Biochemist: An arginine stands out among the mostly hydrophobic helix residues at this site. The target is a response regulator of citrate/malate metabolism from an unclassified Variovorax, possibly just one domain, and the binder is a nanobody, numbered sequentially along its chain.

Target: MPLITFVAEDSEIVLDALIQALERLVQARVIGTATTAADSIAWLVANAEEWDLAVIDLYLNQGTGLEILTAVAERLPWQRVAILAIDPADPVRETCLSLGANAVFDKSTQLESFIEFCGRAGKSASTL

Starting nanobody: EVQLLESGGGLVQAGDSLRLSCAASGRTVDTLAVGWFRQAPGKEREFVAAISAFSDSTYYADSVKGRFTISRDNAKNTVYLQMNSLKPEDTAIYYCAANFLNLDLRFFGSQDYSYWGQGTQVTVSS

Predicted complex (target, then binder):
């Protein structure tokens, strides 16, 4: 069963690599993408029952992943949100987690952990 | 966990061509950002070329643009550096380097790569 996935990322090169990693390594199906916080929120709200995983770059050209996190704080029990960021300091990680992110990953050093996290997501994933 | 092995170096004359190979193990090479670096005697290691994970976007140092081509062969789990129109200034030890995925778009510094080969010597005589 594919992991139904949304991605917020404003770099076309990064987005393509991320979609391919998700689809080939995780058996995800990326059904939506957006490049701004506003467009991400609009998509996630319009599709509130359709996605299993949201992968969000914390720093977007327009808006931040914090805005997106706030907008999807109330969601279905299996829906997971992963934040990707360059060099996320501890206060940034703590803020993302307090706003409802399930995990935060450094884009340069924690991509193996990110892939492992995605592999555990989905409707049959553990509740913890 | 990723191991890289360079091959294909040697002694050639100016104007000749040479193809370097970087064989990867431990992961499929399409999941790796792969870069080539070179170090001439008495000089710092410098960036030559890189290829991104999955998308096959390529990047080149100005000194090699139009002469060198980086490519990936997933069936052989290998990245190549095709070096045409070689000059004596290209003489160096060439190193293959890799990182798992590259979502931060950093390709050009040696510190951006976690895995390194041992290098292969290229010598271009005038």
């Amino acid at each position: 069963m594919p992991l139904i996935t949304f991605v917020a990322e404003d770099s076309e090169i990064v987005l393509d690599a991320l979609i391919q990693a998700l689809e080939r390594l995780v058996q995800a199906r990326v059904i939506g993408t957006a490049t701004t916080a506003a467009d991400s929120i609009a998509w996630l709200v319009a599709n509130a029952e359709e996605w299993d995983l949201a992968v969000i770059d914390l720093y977007l050209n327009q808006g931040t992943g914090l805005e997106i996190l706030t907008a999807v704080a109330e969601r279905l029990p299996w829906q997971r949100v992963a934040i990707l960021a360059i060099d996320p300091a501890d206060p940034v990680r703590e803020t993302c987690l307090s706003l409802g992110a399930n995990a935060v990953f450094d884009k340069s050093t924690q991509l193996e952990s990110f892939i492992e996290f995605c592999g555990r997501a989905g409707k049959s994933a553990s509740t913890l | 966990e990723v191991q890289l092995l360079e091959s294909g170096g040697g002694l050639v004359q100016a104007g000749d061509s040479l193809r370097l190979s970087c064989a990867a193990s431990g992961r499929t090479v399409d999941t790796l950002a792969v870069g080539w670096f070179r170090q001439a005697p008495g000089k710092e290691r410098e960036f030559v070329a890189a290829i991104s994970a999955f998308s096959d976007s390529t990047y080149y140092a100005d000194s090699v643009k139009g002469r060198f081509t980086i490519s990936r062969d997933n069936a052989k789990n290998t990245v190549y550096l095709q070096m045409n129109s070689l000059k004596p200034e290209d003489t160096a030890i060439y190193y293959c380097a890799a990182n798992f995925l590259n979502l931060d778009l950093r390709f050009f510094g040696s510190q951006d790569y976690s895995y390194w080969g041992q290098g292969t010597q290229v010598t271009v005589s005038s």

How do they meet?

Structural biologist: That arginine, the target's R24, forms a salt bridge with D30 in the binder's CDR1, while the binder's R27 pairs with target E112. F54 in CDR2 lies against the R24 helix, and CDR3 covers the hydrophobic surface with F100, L101, L103 and L105. All structures and changes in binding here come from computation, not measurement. Each round edits the incumbent, the best design so far, and is compared with it.

Biochemist: What comes of A to V at position 53 and F to N at position 54, both in CDR2?

Structural biologist: The variant is predicted to bind much more weakly. A53 originally grazes target A17, and F54 rests on target Q20, A21 and R24. No reliable pose emerges afterward. Replacing a broad ring with a small polar amide plausibly costs packing, though the valine may contribute.

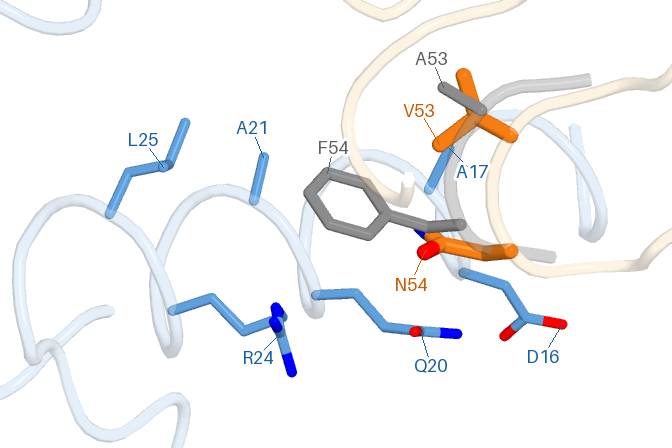
Position 54 goes from F to N and 53 from A to V near target A17, Q20, A21 and R24, with old side chains gray, new ones orange and the target blue. Only one of the repeated predictions is pictured each time, with dashes for its possible hydrogen bonds; the discussion ignores those that don't recur across predictions.

Biochemist: And S to L at position 57 in CDR2, with L to V at position 103 in CDR3?

Structural biologist: That pair is predicted to bind more weakly. S57 only brushes target I13, whereas L103 reaches target V14, L18, K107 and L111. The variant's placement is uncertain, but valine may be too short for that hollow.

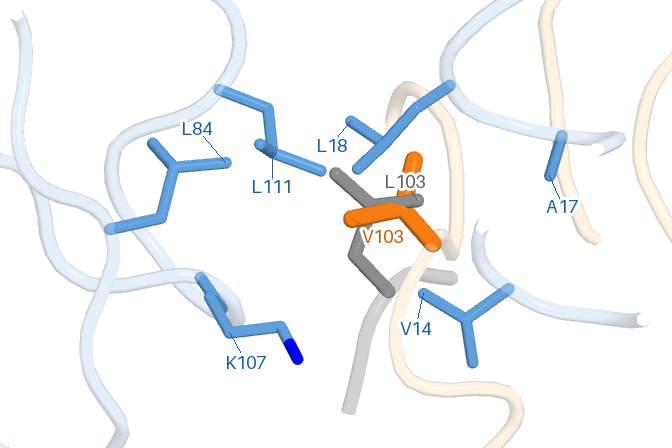
The L to V edit at position 103 is shown among target V14, L18, K107 and L111.

Biochemist: Suppose it is S to D at position 57, with F to W at position 100 in CDR3.

Structural biologist: Weaker binding is predicted, without a dependable pose. The starting F100 fits against target L25, L111, E112 and I115. Tryptophan might crowd that space, or aspartate might be unwelcome beside target I13.

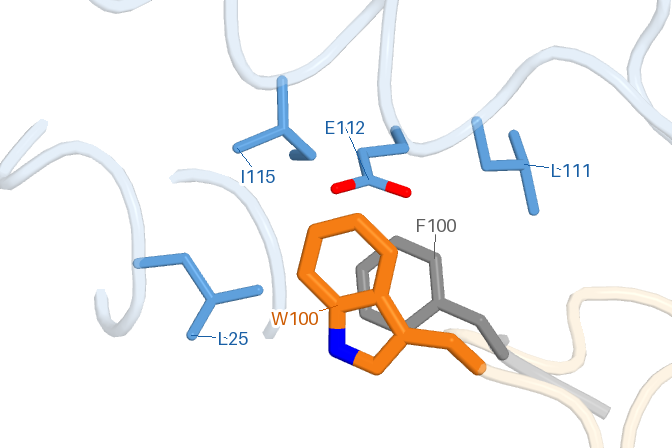
The F to W edit at position 100 faces target L25, L111, E112 and I115.

Biochemist: What about F to Y at position 54, L to I at position 103 and D to K at position 104?

Structural biologist: Together they are predicted to bind far more weakly. The binder's D104 normally touches target I86 and S108, and lysine would put a positive charge near target K107. The other edits add a hydroxyl and shift a branch at packed positions. With no trustworthy pose, I cannot apportion blame.

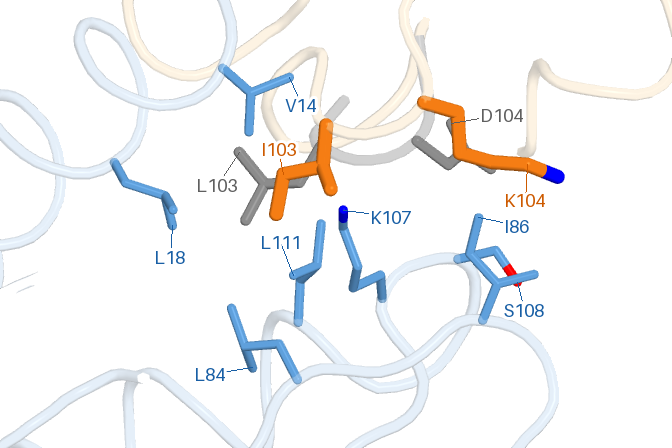
Position 103 goes from L to I and 104 from D to K beside target L18, I86, K107 and S108.

Biochemist: Next comes T to E at position 31 in CDR1, with F to L at position 54.

Structural biologist: This one is predicted to bind more weakly. E31 touches target L25, as threonine does. L54 keeps target Q20 and A21 but trades packing on R24 for a backbone hydrogen bond to it, and the binder's L101 picks up L25. I suspect leucine covers the arginine less well than a flat ring.

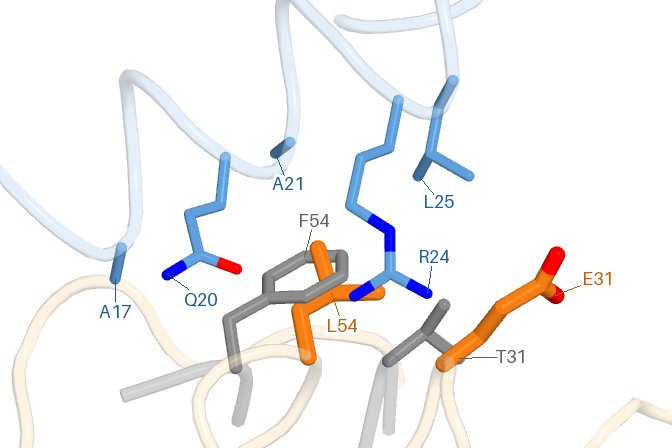
Position 54 goes from F to L and 31 from T to E along target Q20, A21, R24 and L25.

Biochemist: How do S to L at position 52 and S to T at position 57 fare in CDR2?

Structural biologist: They are predicted to bind more tightly, so both enter the incumbent. L52 brushes target I13, where serine makes no steady contact, while T57 gives up its predecessor's slight touch there. Extra hydrophobic cover may help, but such faint contacts explain little.

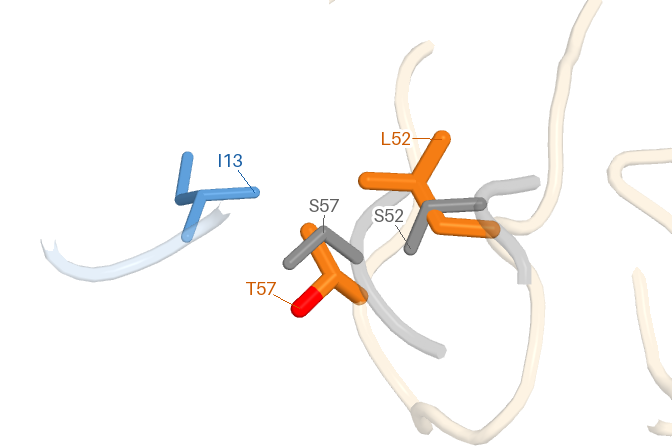
Position 52 goes from S to L and 57 from S to T near target I13.

Biochemist: Within CDR3, take L to F at position 101 and F to L at position 107.

Structural biologist: That design is predicted to bind much more weakly. F101 meets target A21 and L111, as leucine does, and neither residue at binder position 107 holds a steady contact. The contacts leave the drop unexplained.

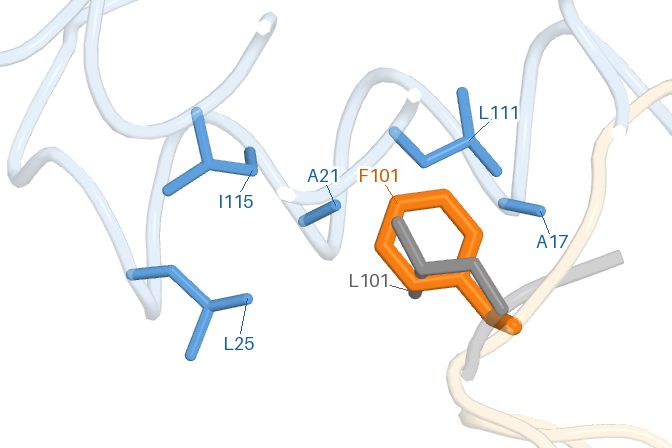
The L to F edit at position 101 appears beside target A21 and L111.

Biochemist: Now L to A at position 52, F to Y at position 100 and L to F at position 103?

Structural biologist: Much weaker binding is predicted, and the pose is unresolved. Alanine shortens the side chain near target I13, and tyrosine brings a hydroxyl toward the patch around target L25 and I115. The incumbent's L103 both packs and hydrogen-bonds through its backbone to target K107. These edits cannot be judged separately here.

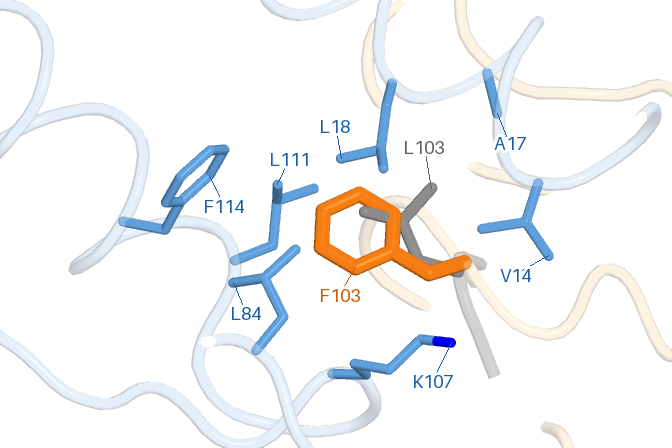
The L to F edit at position 103 is drawn with target V14, L18, K107, L111 and F114.

Biochemist: What do T to E at position 31 and F to L at position 54 do in this incumbent?

Structural biologist: Again the pair is predicted to bind more weakly. E31 keeps target L25, but L54 loses target R24. In CDR3, L101 gains target I115 and L103 loses target V14. The repeat supports a role for the ring, although glutamate accompanies its removal both times.

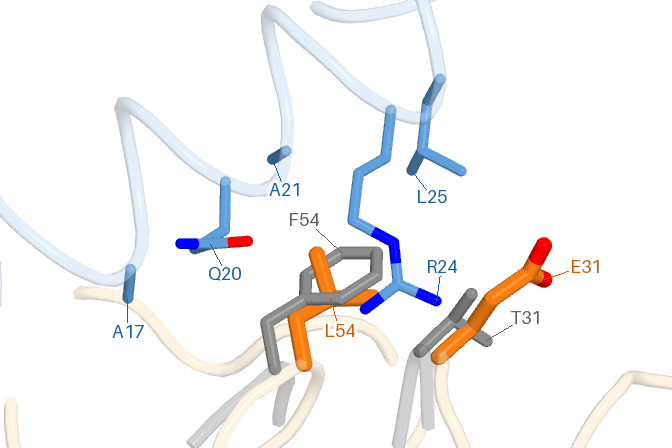
Position 54 goes from F to L and 31 from T to E near target A21, R24 and L25.

Biochemist: Consider T to S at position 57, L to F at position 101 and S to Q at position 114 in CDR3.

Structural biologist: The trio is predicted to bind far more weakly. Binder positions 57 and 114 lack steady contacts before and after. F101 retains target A21 and L111, and the binder's N102 gains target S108. Since both designs with F101 fall sharply, I infer that a ring fits poorly there, though the contacts don't show why.

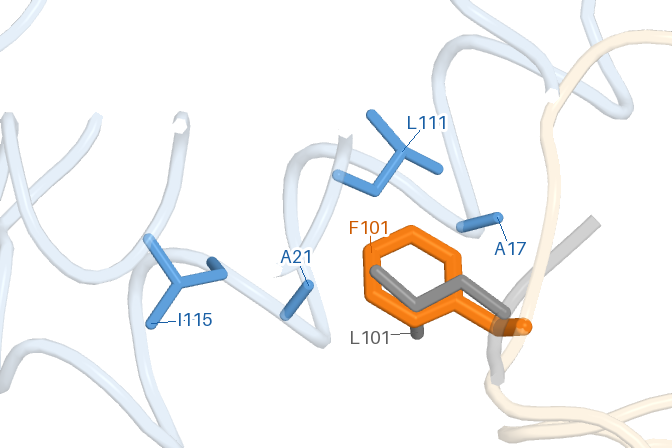
The L to F edit at position 101 is shown with target A17, A21, L111 and I115.

Biochemist: And F to M at position 54, D to P at position 104 and L to Y at position 105?

Structural biologist: Those are predicted to bind much more weakly, with no settled pose. Methionine removes the ring beside target R24. Proline cannot reproduce D104's side-chain hydrogen bond to target S108 and may bend CDR3. Tyrosine is bulkier and more polar than the leucine lying on target I13 and V14. Any of these could matter.

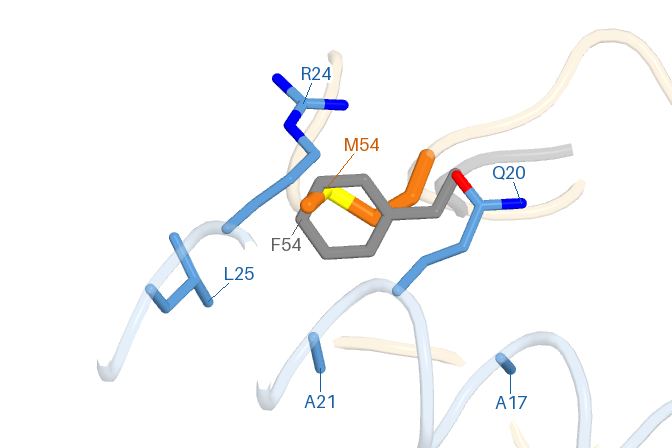
The F to M edit at position 54 lies by target Q20, A21 and R24.

Biochemist: What happens with L to F at position 103 and F to L at position 107?

Structural biologist: This variant is predicted to bind more tightly and becomes the incumbent. F103 keeps leucine's contacts, adds target A17 and F114, and gains a backbone-to-backbone hydrogen bond with target K107. The binder's L107 makes no steady contact, L101 gains target I115, and D104 loses packing on target S108. The ring probably fills the hollow better. Each edit appears earlier in a losing combination, so its companions there may be responsible.

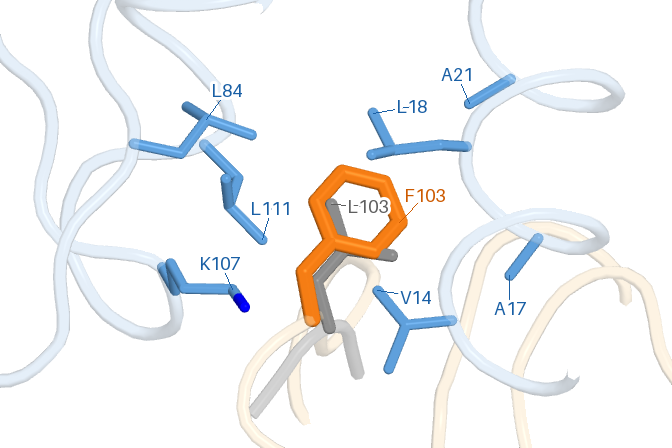
The L to F edit at position 103 sits among target V14, A17, L18, K107 and L111.

Biochemist: Then T to D at position 57, with R to K at position 106 in CDR3?

Structural biologist: The result is predicted to bind more weakly. In this incumbent, T57 packs against target I13 and R106 forms a salt bridge with target D87. Aspartate only skims I13, and lysine loses the bridge, merely grazing target I86. D104 regains packing on target S108, but F103 loses its backbone-to-backbone bond. Arginine's reach may matter beyond its charge.

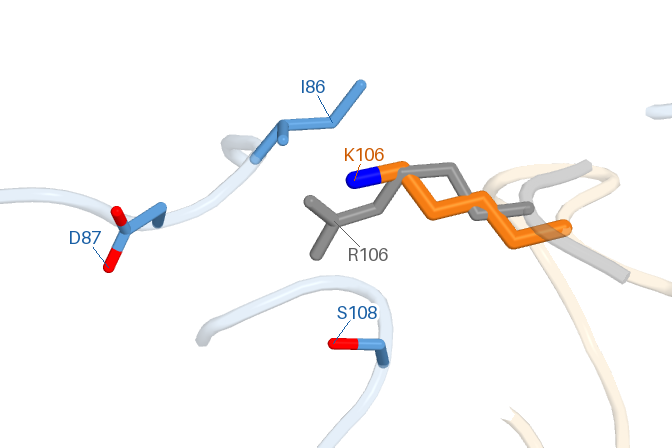
The R to K edit at position 106 is shown near target I86, D87 and S108.

Biochemist: Further along CDR3, what of G to S at position 109 and S to E at position 110?

Structural biologist: Predicted binding is essentially unchanged, and the incumbent stays. Neither position steadily touches the target, before or after. The binder's N99 gains a hydrogen bond to the backbone of target S108 while F103 loses target F114, changes that may offset each other.

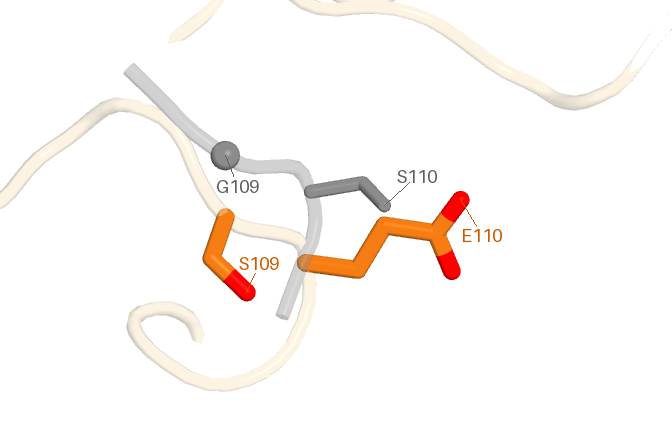
Position 109 goes from G to S and 110 from S to E, with no target residue close enough to draw.

Biochemist: How about Y to F at position 59 in CDR2, F to L at position 100 and F to L at position 103?

Structural biologist: That combination is predicted to bind far more weakly and cannot be placed with confidence. Y59 has only a glancing contact with target I13, but both phenylalanines pack extensively around target L111. Shrinking them together probably leaves that surface poorly covered.

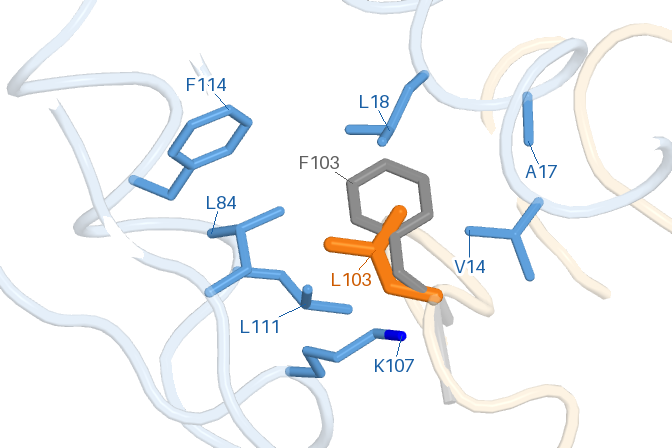
The F to L edit at position 103 is drawn among target V14, A17, L18, L111 and F114.

Biochemist: And D to Q at position 30, with F to E at position 54?

Structural biologist: Binding is predicted to be much weaker, with no credible pose. Glutamine lacks the charge for D30's salt bridge to target R24. Glutamate could in principle pair with that arginine, but seems a poor substitute for a ring that also covers target Q20, A21 and L25.

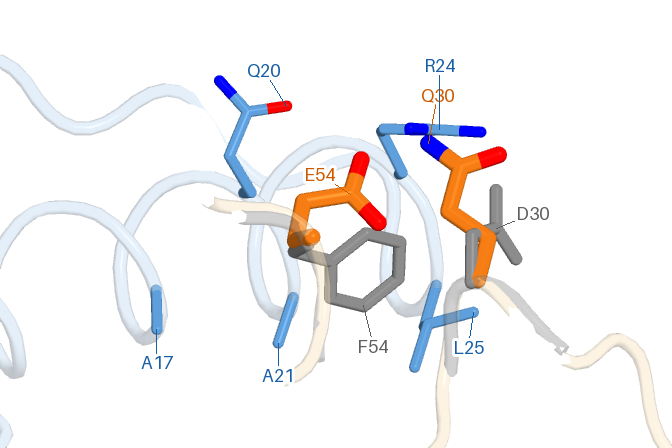
Position 54 goes from F to E and 30 from D to Q near target A21, R24 and L25, with the variant overlaid on the earlier design's pose.

Biochemist: What about S to E at position 110, Q to S at position 111 and D to S at position 112, all in CDR3?

Structural biologist: The new design is predicted to bind more tightly and takes over as incumbent. None of the old side chains holds a steady contact, and among the new ones only S112 brushes target S108. The binder's N99 bonds to the S108 backbone, while D104 loses its hydrogen bond to S108 and F103 loses target F114. The N99 bond also appears in the neutral round containing E110, so it hardly explains the gain. An indirect effect on loop shape is possible.

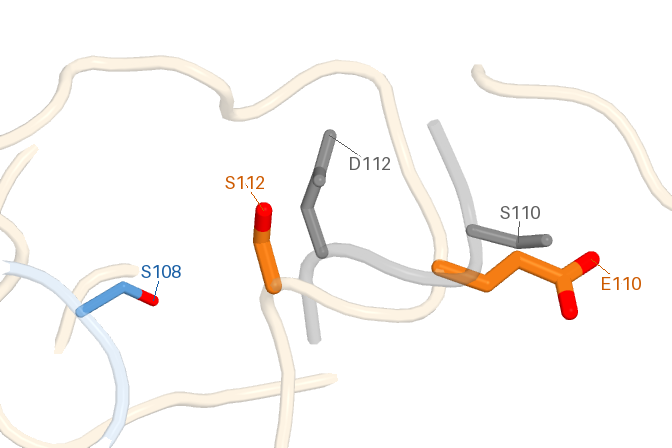
Position 112 goes from D to S and 110 from S to E, with target S108 drawn.

Biochemist: Which design comes out best overall?

Structural biologist: That one, carrying L52, T57, F103, L107, E110, S111 and S112. It has a confidently modelled interface and is predicted to bind far more tightly than the start.

Final nanobody: EVQLLESGGGLVQAGDSLRLSCAASGRTVDTLAVGWFRQAPGKEREFVAAILAFSDTTYYADSVKGRFTISRDNAKNTVYLQMNSLKPEDTAIYYCAANFLNFDLRLFGESSYSYWGQGTQVTVSS

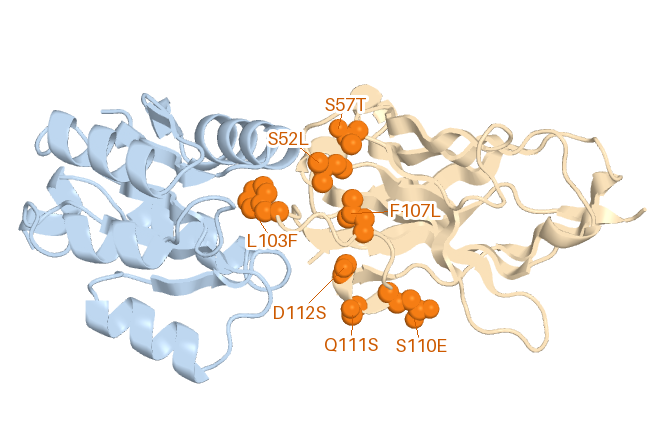
The whole final complex shows the target in pale blue, the binder in pale orange and side chains that differ from the start as orange spheres.

Biochemist: So what does this target want from a binder?

Structural biologist: The predictions favor hydrophobic side chains of the appropriate shape over its helices. That means phenylalanine at binder position 54 against target Q20, A21, R24 and L25, at 100 against L25, L111 and I115, and at 103 in the hollow by V14, L18 and L111. Leucine suits binder positions 101 and 105, and L52 with T57 is favored near target I13.

Around that core, the models retain salt bridges from binder R27 to target E112, D30 to R24 and R106 to D87, plus hydrogen bonds from the F103 backbone to target K107 and from N99 to the target's S108 backbone. Serines at binder positions 111 and 112 are favored alongside E110.

The predictions discourage replacing F54 or F100, putting a ring at 101, shrinking 103, placing aspartate at 57, or disturbing D30, D104 and R106. Every round combines edits, so each preference is an inference, firmest where it recurs with different partners.